Side-chain replacements in a minibinder against an aldehyde-activating protein

The target was an aldehyde-activating protein from Alphaproteobacteria, possibly a single domain of it: MLRGGCRGGAVTYQIALEDLPASYACHSEDCQTWSGSAFALHAMLPESAICFQGAATTFALNGAERAASEHIGCEACMTRLANRNSAVPGMLILRAGTLVRSREIEPYVHIWTSRKQPWIALPANAQAFHRAPTTAEFQAAVATAAEGRRTTSRSAARPPEKDGETGRIVGALRPPELRE

The starting binder was a miniprotein of 75 residues: SREELKRAILEAMRGSRKNPPKEADAFKAFRKAIRESDVSSREVSEVIFEAFFDFLAERSGGDEDSDALLSDILQ

Co-folded model of the target and the binder:
Amino acid sequence: MLRGGCRGGAVTYQIALEDLPASYACHSEDCQTWSGSAFALHAMLPESAICFQGAATTFALNGAERAASEHIGCEACMTRLANRNSAVPGMLILRAGTLVRSREIEPYVHIWTSRKQPWIALPANAQAFHRAPTTAEFQAAVATAAEGRRTTSRSAARPPEKDGETGRIVGALRPPELRE
Amino acid sequence: SREELKRAILEAMRGSRKNPPKEADAFKAFRKAIRESDVSSREVSEVIFEAFFDFLAERSGGDEDSDALLSDILQ
Repeated sequence: MLRGGCRGGAVTYQIALEDLPASYACHSEDCQTWSGSAFALHAMLPESAICFQGAATTFALNGAERAASEHIGCEACMTRLANRNSAVPGMLILRAGTLVRSREIEPYVHIWTSRKQPWIALPANAQAFHRAPTTAEFQAAVATAAEGRRTTSRSAARPPEKDGETGRIVGALRPPELRE
Repeated sequence: SREELKRAILEAMRGSRKNPPKEADAFKAFRKAIRESDVSSREVSEVIFEAFFDFLAERSGGDEDSDALLSDILQ
């Protein structure tokens, strides 16, 4: 089982998984602000896959478009551990940096790289999107990253370079190649 | 099987909406489903994402609706 918790140790959790969950990095300014870091490192989990212990608290962070975006944090040290959206009540977005094994994480996908802090260099073969990808784009990027971790040969697609916000990128992940 | 595990995850997500189980019971059931599956531990995260995308498709009714919802969820 995987384990993690808050900085102060008052809240812990266990995840019913043996391997690290697939994660993504969000470079948006909102995610920079919410994390207090250069980006937020997220892992998507069913709520049934995780169990919390200790003085966790929840608070709503309401946007105009949602009834609630609920955040789970430590009452004592204010570490933010996870959030959930009422639109997908069975899923939880974990702050993957709170995992004991967090240093082993390599994000499968980077989103909102148009807001990425400029000193950060992404891996050459990273699945990356300038803004939010479409559902099809995100699904394909996750599948490509998962396949790449199973093999050392990467002759397949690269992530689309277009702005994901303005439309679909027609099915094209390009092969890995050096840029410049 | 992979499909059986995905169905179990989807059912757990749907159950959270209708008649949510106690956290401890849901966690035990999920652990049991994982332990009894013949899905490799490496593949479990892929099955979770597949269930998530299937759930989004059920809920949104179309690509544009699911894209907007995904954008909100990922941030």

The site spanned target strands, loops and helices. Binder helices 1 and 2 lay near target A16 and P46 to C51, helix 3 reached from D19 across M44 to F138, and helix 4 met Y24 and T135. All structures and binding effects here were inferred by computation, not observed. Each design was compared with the baseline, the best design up to that point, whose replacements it inherited.

1. Were the binder to take on D to N at position 63 and L to I at position 74, the predicted result would be essentially no change in binding. Position 63 had no stable partner either way. Isoleucine kept leucine's backbone hydrogen bond to target Y24 and its packing against Y24, I111, P133 and F138, suggesting that either isomer suited this hydrophobic patch.

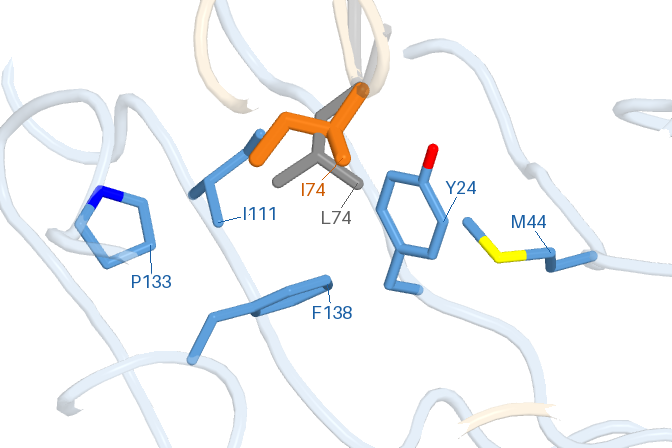
L to I at position 74 beside target Y24, I111, P133 and F138, with the old side chain gray, the new orange and target residues blue. These views use one predicted model apiece and draw its polar contacts as dashes; the discussion ignores those that don't recur across predictions.

2. The expectation was that R to H at position 31 with L to Y at position 70 weakened binding. Histidine still met target M1 and A16. In helix 4, tyrosine traded target F138 for P133 and T134, and binder S66 lost its hydrogen bonds to target T135, so the larger ring may have disturbed its neighbors.

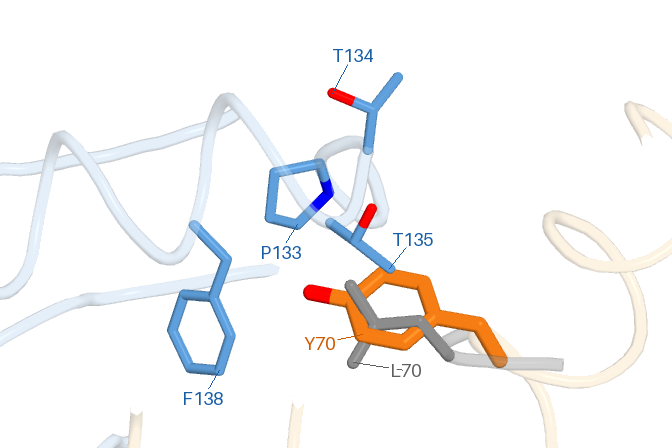
L to Y at position 70, with target P133, T134, T135 and F138.

3. The design with N to R at position 19 and F to M at position 49 was compared with the baseline. Its predicted binding was better, and it became the baseline. Loop position 19 made no lasting contact. In helix 3, methionine retained target A22, M44 and V142 but left F138, while binder L74 gained target M44. A flexible chain perhaps eased packing, although neither replacement was tested alone.

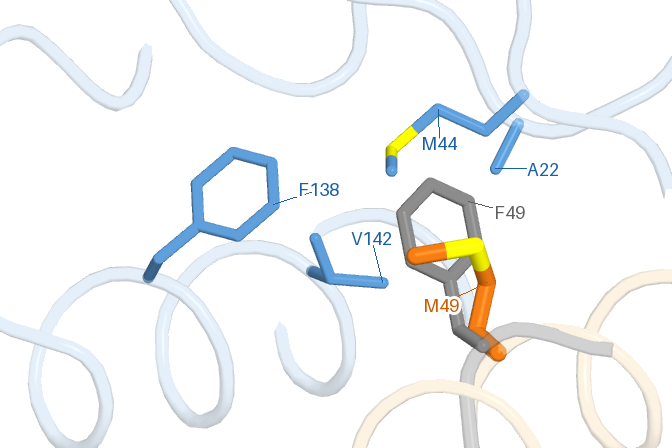
F to M at position 49, with target A22, M44, F138 and V142.

4. Introducing F to M at position 53 and Q to F at position 75 gave a predicted loss of binding. Methionine preserved the contacts with target T135, F138 and Q139, and the terminal phenylalanine added target C26 to W112. Helix 3, however, lost contacts with target L17, L20 and A22, possibly reflecting a shift in its seating.

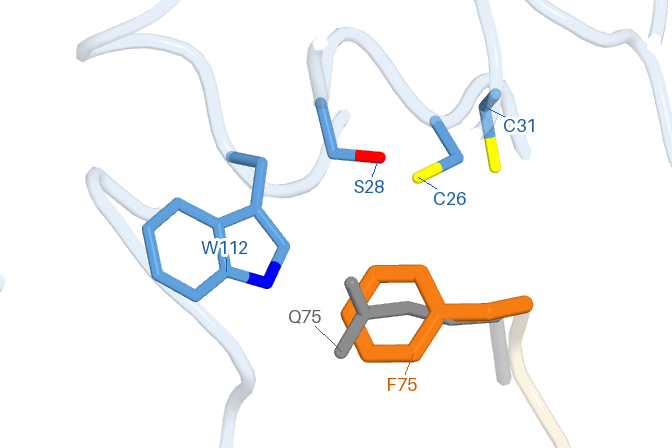
Q to F at position 75, with target C26, S28, C31 and W112.

5. F to Y at position 30 with R to E at position 31, both in helix 2, was expected to weaken binding. Tyrosine kept target A16, P46, S48 and A49 but lost L17, and glutamate only grazed target M1 and A16. A hydroxyl may have been unwelcome in such nonpolar surroundings.

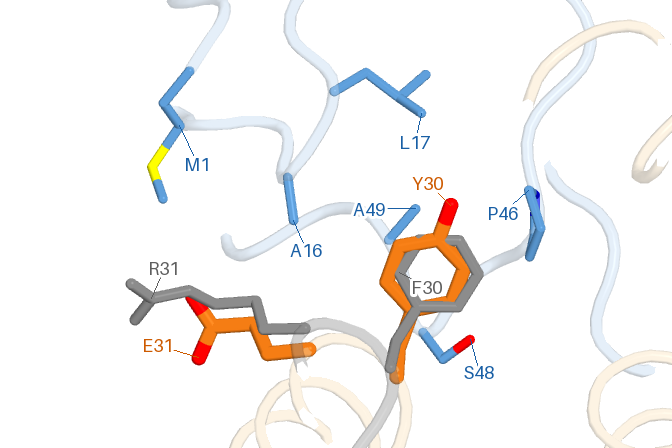
F to Y at position 30 and R to E at position 31, with target M1, A16, L17 and P46.

6. The next design carried R to A at position 17, F to K at position 27 and R to Q at position 31. Its computed binding was judged equivalent. Alanine still touched target P89, and glutamine only brushed target A16. Lysine gave up much of the ring's broad packing, including target M1 and A16, but hydrogen-bonded to the backbone of target I50, which perhaps compensated.

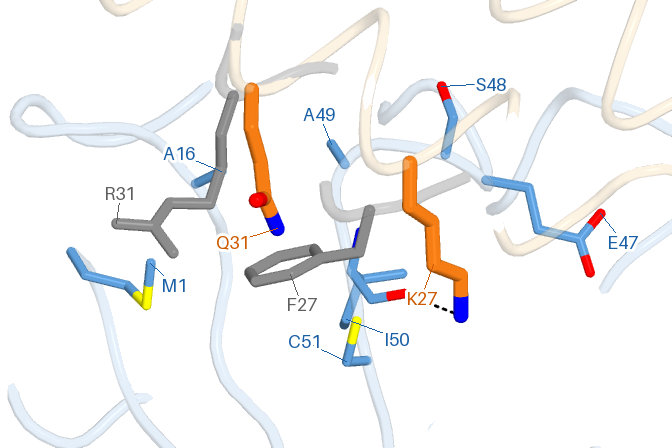
F to K at position 27 and R to Q at position 31, with target M1, A16, I50 and C51.

7. With R to A at position 17, E to D at position 23 and R to E at position 31, predicted binding would stay about the same. The shorter aspartate lost target C51, while the other two positions kept their partners. Tolerance of charge reversal at position 31 pointed toward tyrosine as the liability in design 5, without proving it.

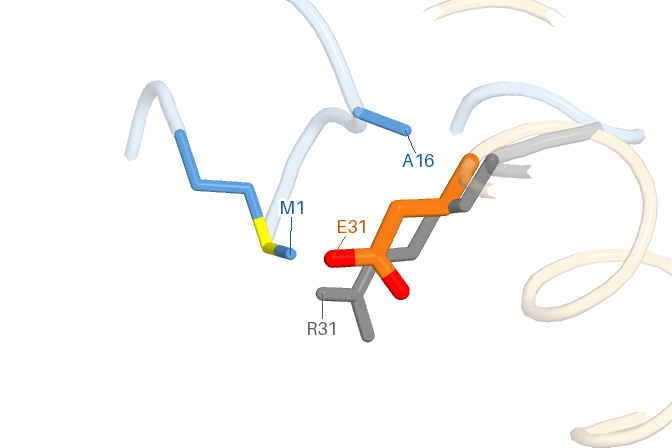
R to E at position 31, with target M1 and A16.

8. The prediction was that F to T at position 53 with L to Y at position 70 weakened binding. Threonine no longer reached target F138. Tyrosine this time kept F138 while adding target P133 and T134, so losing that contact could not explain both tyrosine designs; awkward bulk might.

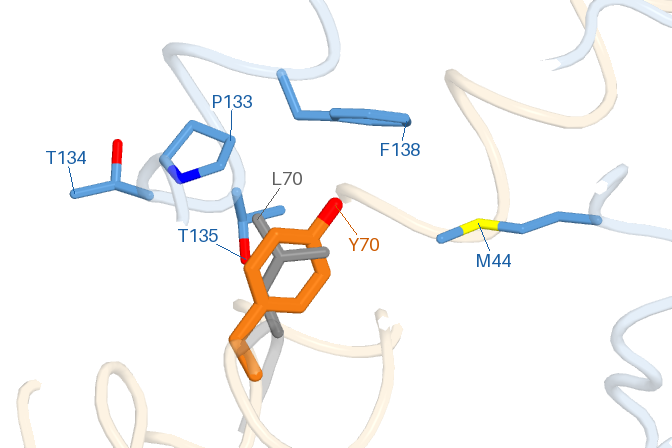
L to Y at position 70, with target M44, P133, T134, T135 and F138.

9. A design combining R to A at position 17, R to K at position 31 and R to A at position 42 was assessed. Its modelled binding was better, and it became the baseline. Position 17 now only skimmed target P89, and lysine retained target M1 and A16. In helix 3, A42 kept the backbone hydrogen bond to target D19 but left R150 and S153. Removing a positive charge beside target R150 may have relieved repulsion, though that effect was not isolated.

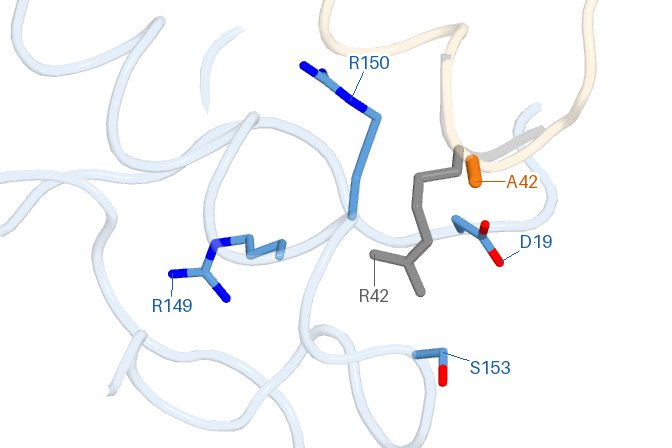
R to A at position 42, with target D19, R149, R150 and S153.

10. Were helix 2 to take on E to F at position 23 and A to S at position 26, the predicted result would be weaker binding. Phenylalanine packed against target C51 and F52 but could not reproduce glutamate's hydrogen bond to the F52 backbone. Serine still met target S48. Since design 7 had tolerated disengaging position 23, the contacts offered no firm explanation.

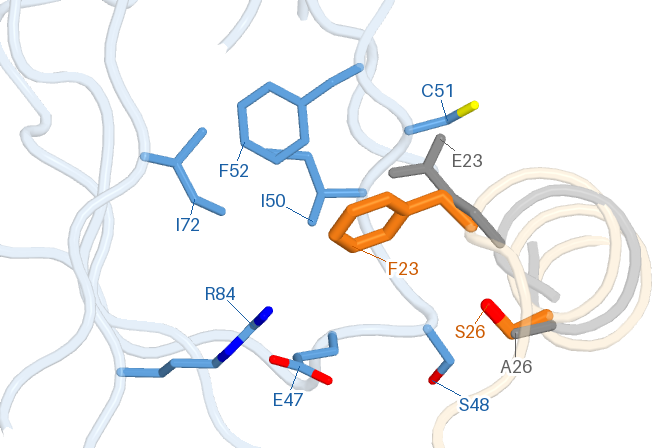
E to F at position 23 and A to S at position 26, with target S48, C51 and F52.

11. Together, E to D at position 23, F to W at position 27 and F to V at position 55 were expected to weaken binding. Aspartate again lacked a stable partner, tryptophan lost target Q14, and valine in helix 3 kept target V88 but not P89. The cost may have been spread across these thinner contacts.

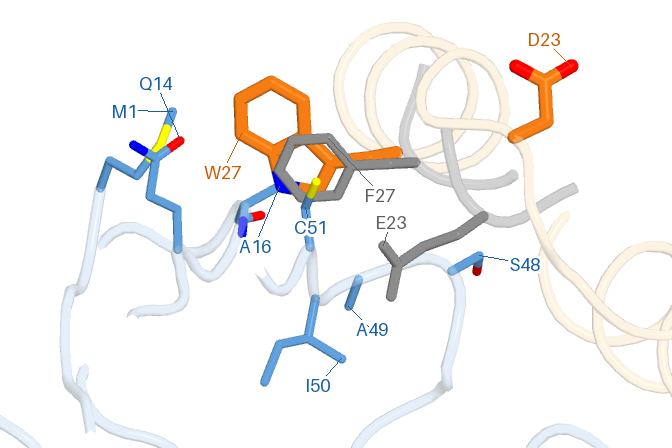
F to W at position 27 and E to D at position 23, with target M1, Q14, A16 and C51.

12. The design with L to I at position 70 and L to W at position 74 was evaluated, and its predicted binding was worse. Isoleucine lost target F138 and retained only a glancing contact with T135. Tryptophan kept the hydrogen bond to target Y24 but lost P133. Altered branching and added bulk plausibly spoiled the fit of helix 4.

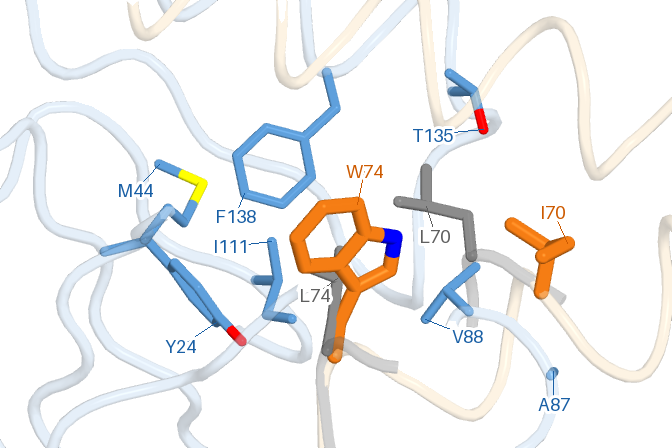
L to W at position 74 and L to I at position 70, with target Y24, I111, T135 and F138.

13. Adopting F to M at position 27, E to L at position 46 and L to F at position 69 brought a computed loss of binding. Methionine lost target Q14 and A49, and phenylalanine exchanged target R66 for A87. Leucine still touched target A146 but, being uncharged, forfeited the salt bridge to R150, one possible cause.

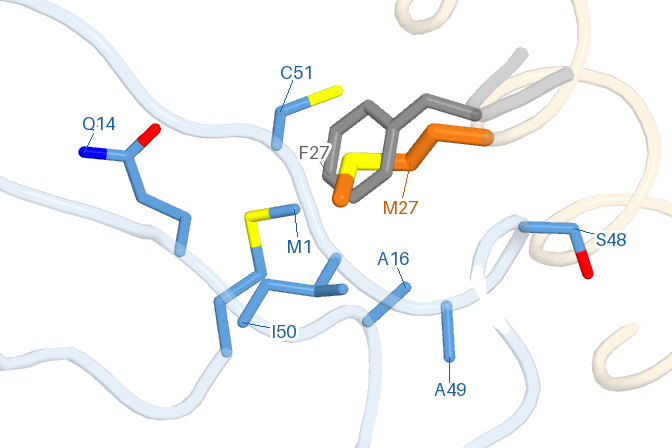
F to M at position 27, with target M1, Q14, A16, A49 and C51.

14. The expectation was that D to A at position 72 with I to V at position 73 left binding about unchanged. The aspartate had been only marginally engaged. Valine lost target N85 but kept V88 and I93, so a smaller hydrophobic group apparently sufficed here in helix 4.

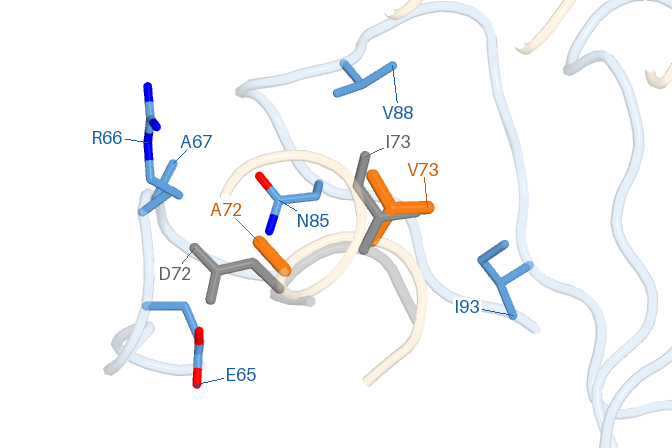
I to V at position 73 and D to A at position 72, with target R66, N85, V88 and I93.

15. The design with A to Q at position 17 and F to S at position 53 was set against the baseline. Its modelled binding was worse. Glutamine restored packing against target P89, but serine lost target T135, and binder I9 and M13 left target P46 and M91. A small polar group was probably a poor substitute for the ring.

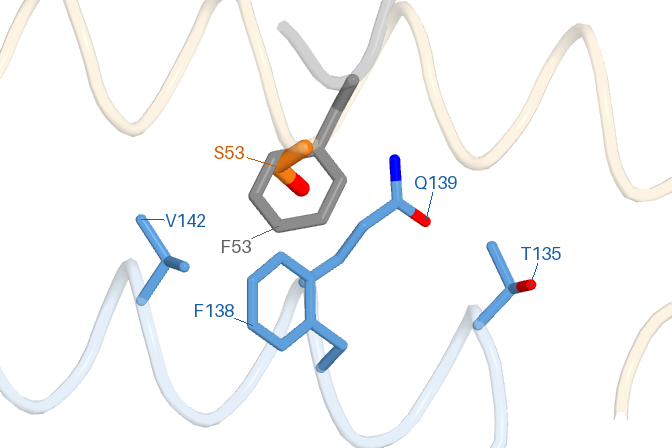
F to S at position 53, with target T135, F138, Q139 and V142.

Design 9 was the best overall, with a confidently modelled interface and better predicted binding than the start. It carried A17, R19, K31, A42 and M49: SREELKRAILEAMRGSAKRPPKEADAFKAFKKAIRESDVSSAEVSEVIMEAFFDFLAERSGGDEDSDALLSDILQ

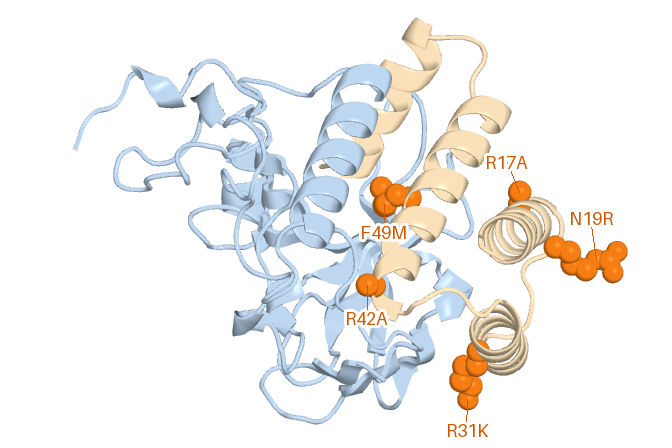
The final complex, with the target pale blue, the binder pale orange and side chains differing from the start as orange spheres.

The predictions favored a hydrophobic center on the binder: F30 against target A16, L17 and P46, M49 against target M44 and V142, and F53 and L70 against target T135 and F138. Every design that replaced F30, F53 or L70 fared worse, though always alongside other replacements. Medium aliphatic side chains suited binder positions 73 and 74, and position 27 accepted phenylalanine or a hydrogen-bonding lysine. Around this center, the favored design kept binder E46 paired with target R150, binder S66 and D67 hydrogen-bonded to target T135, and a small neutral residue at position 42. Binder positions 17 and 31 appeared permissive. On this evidence, the changes to avoid were large aromatics at positions 70 and 74, a hydroxyl on the ring at 30, smaller side chains at 53 and 55, and loss of the negative charge at 46.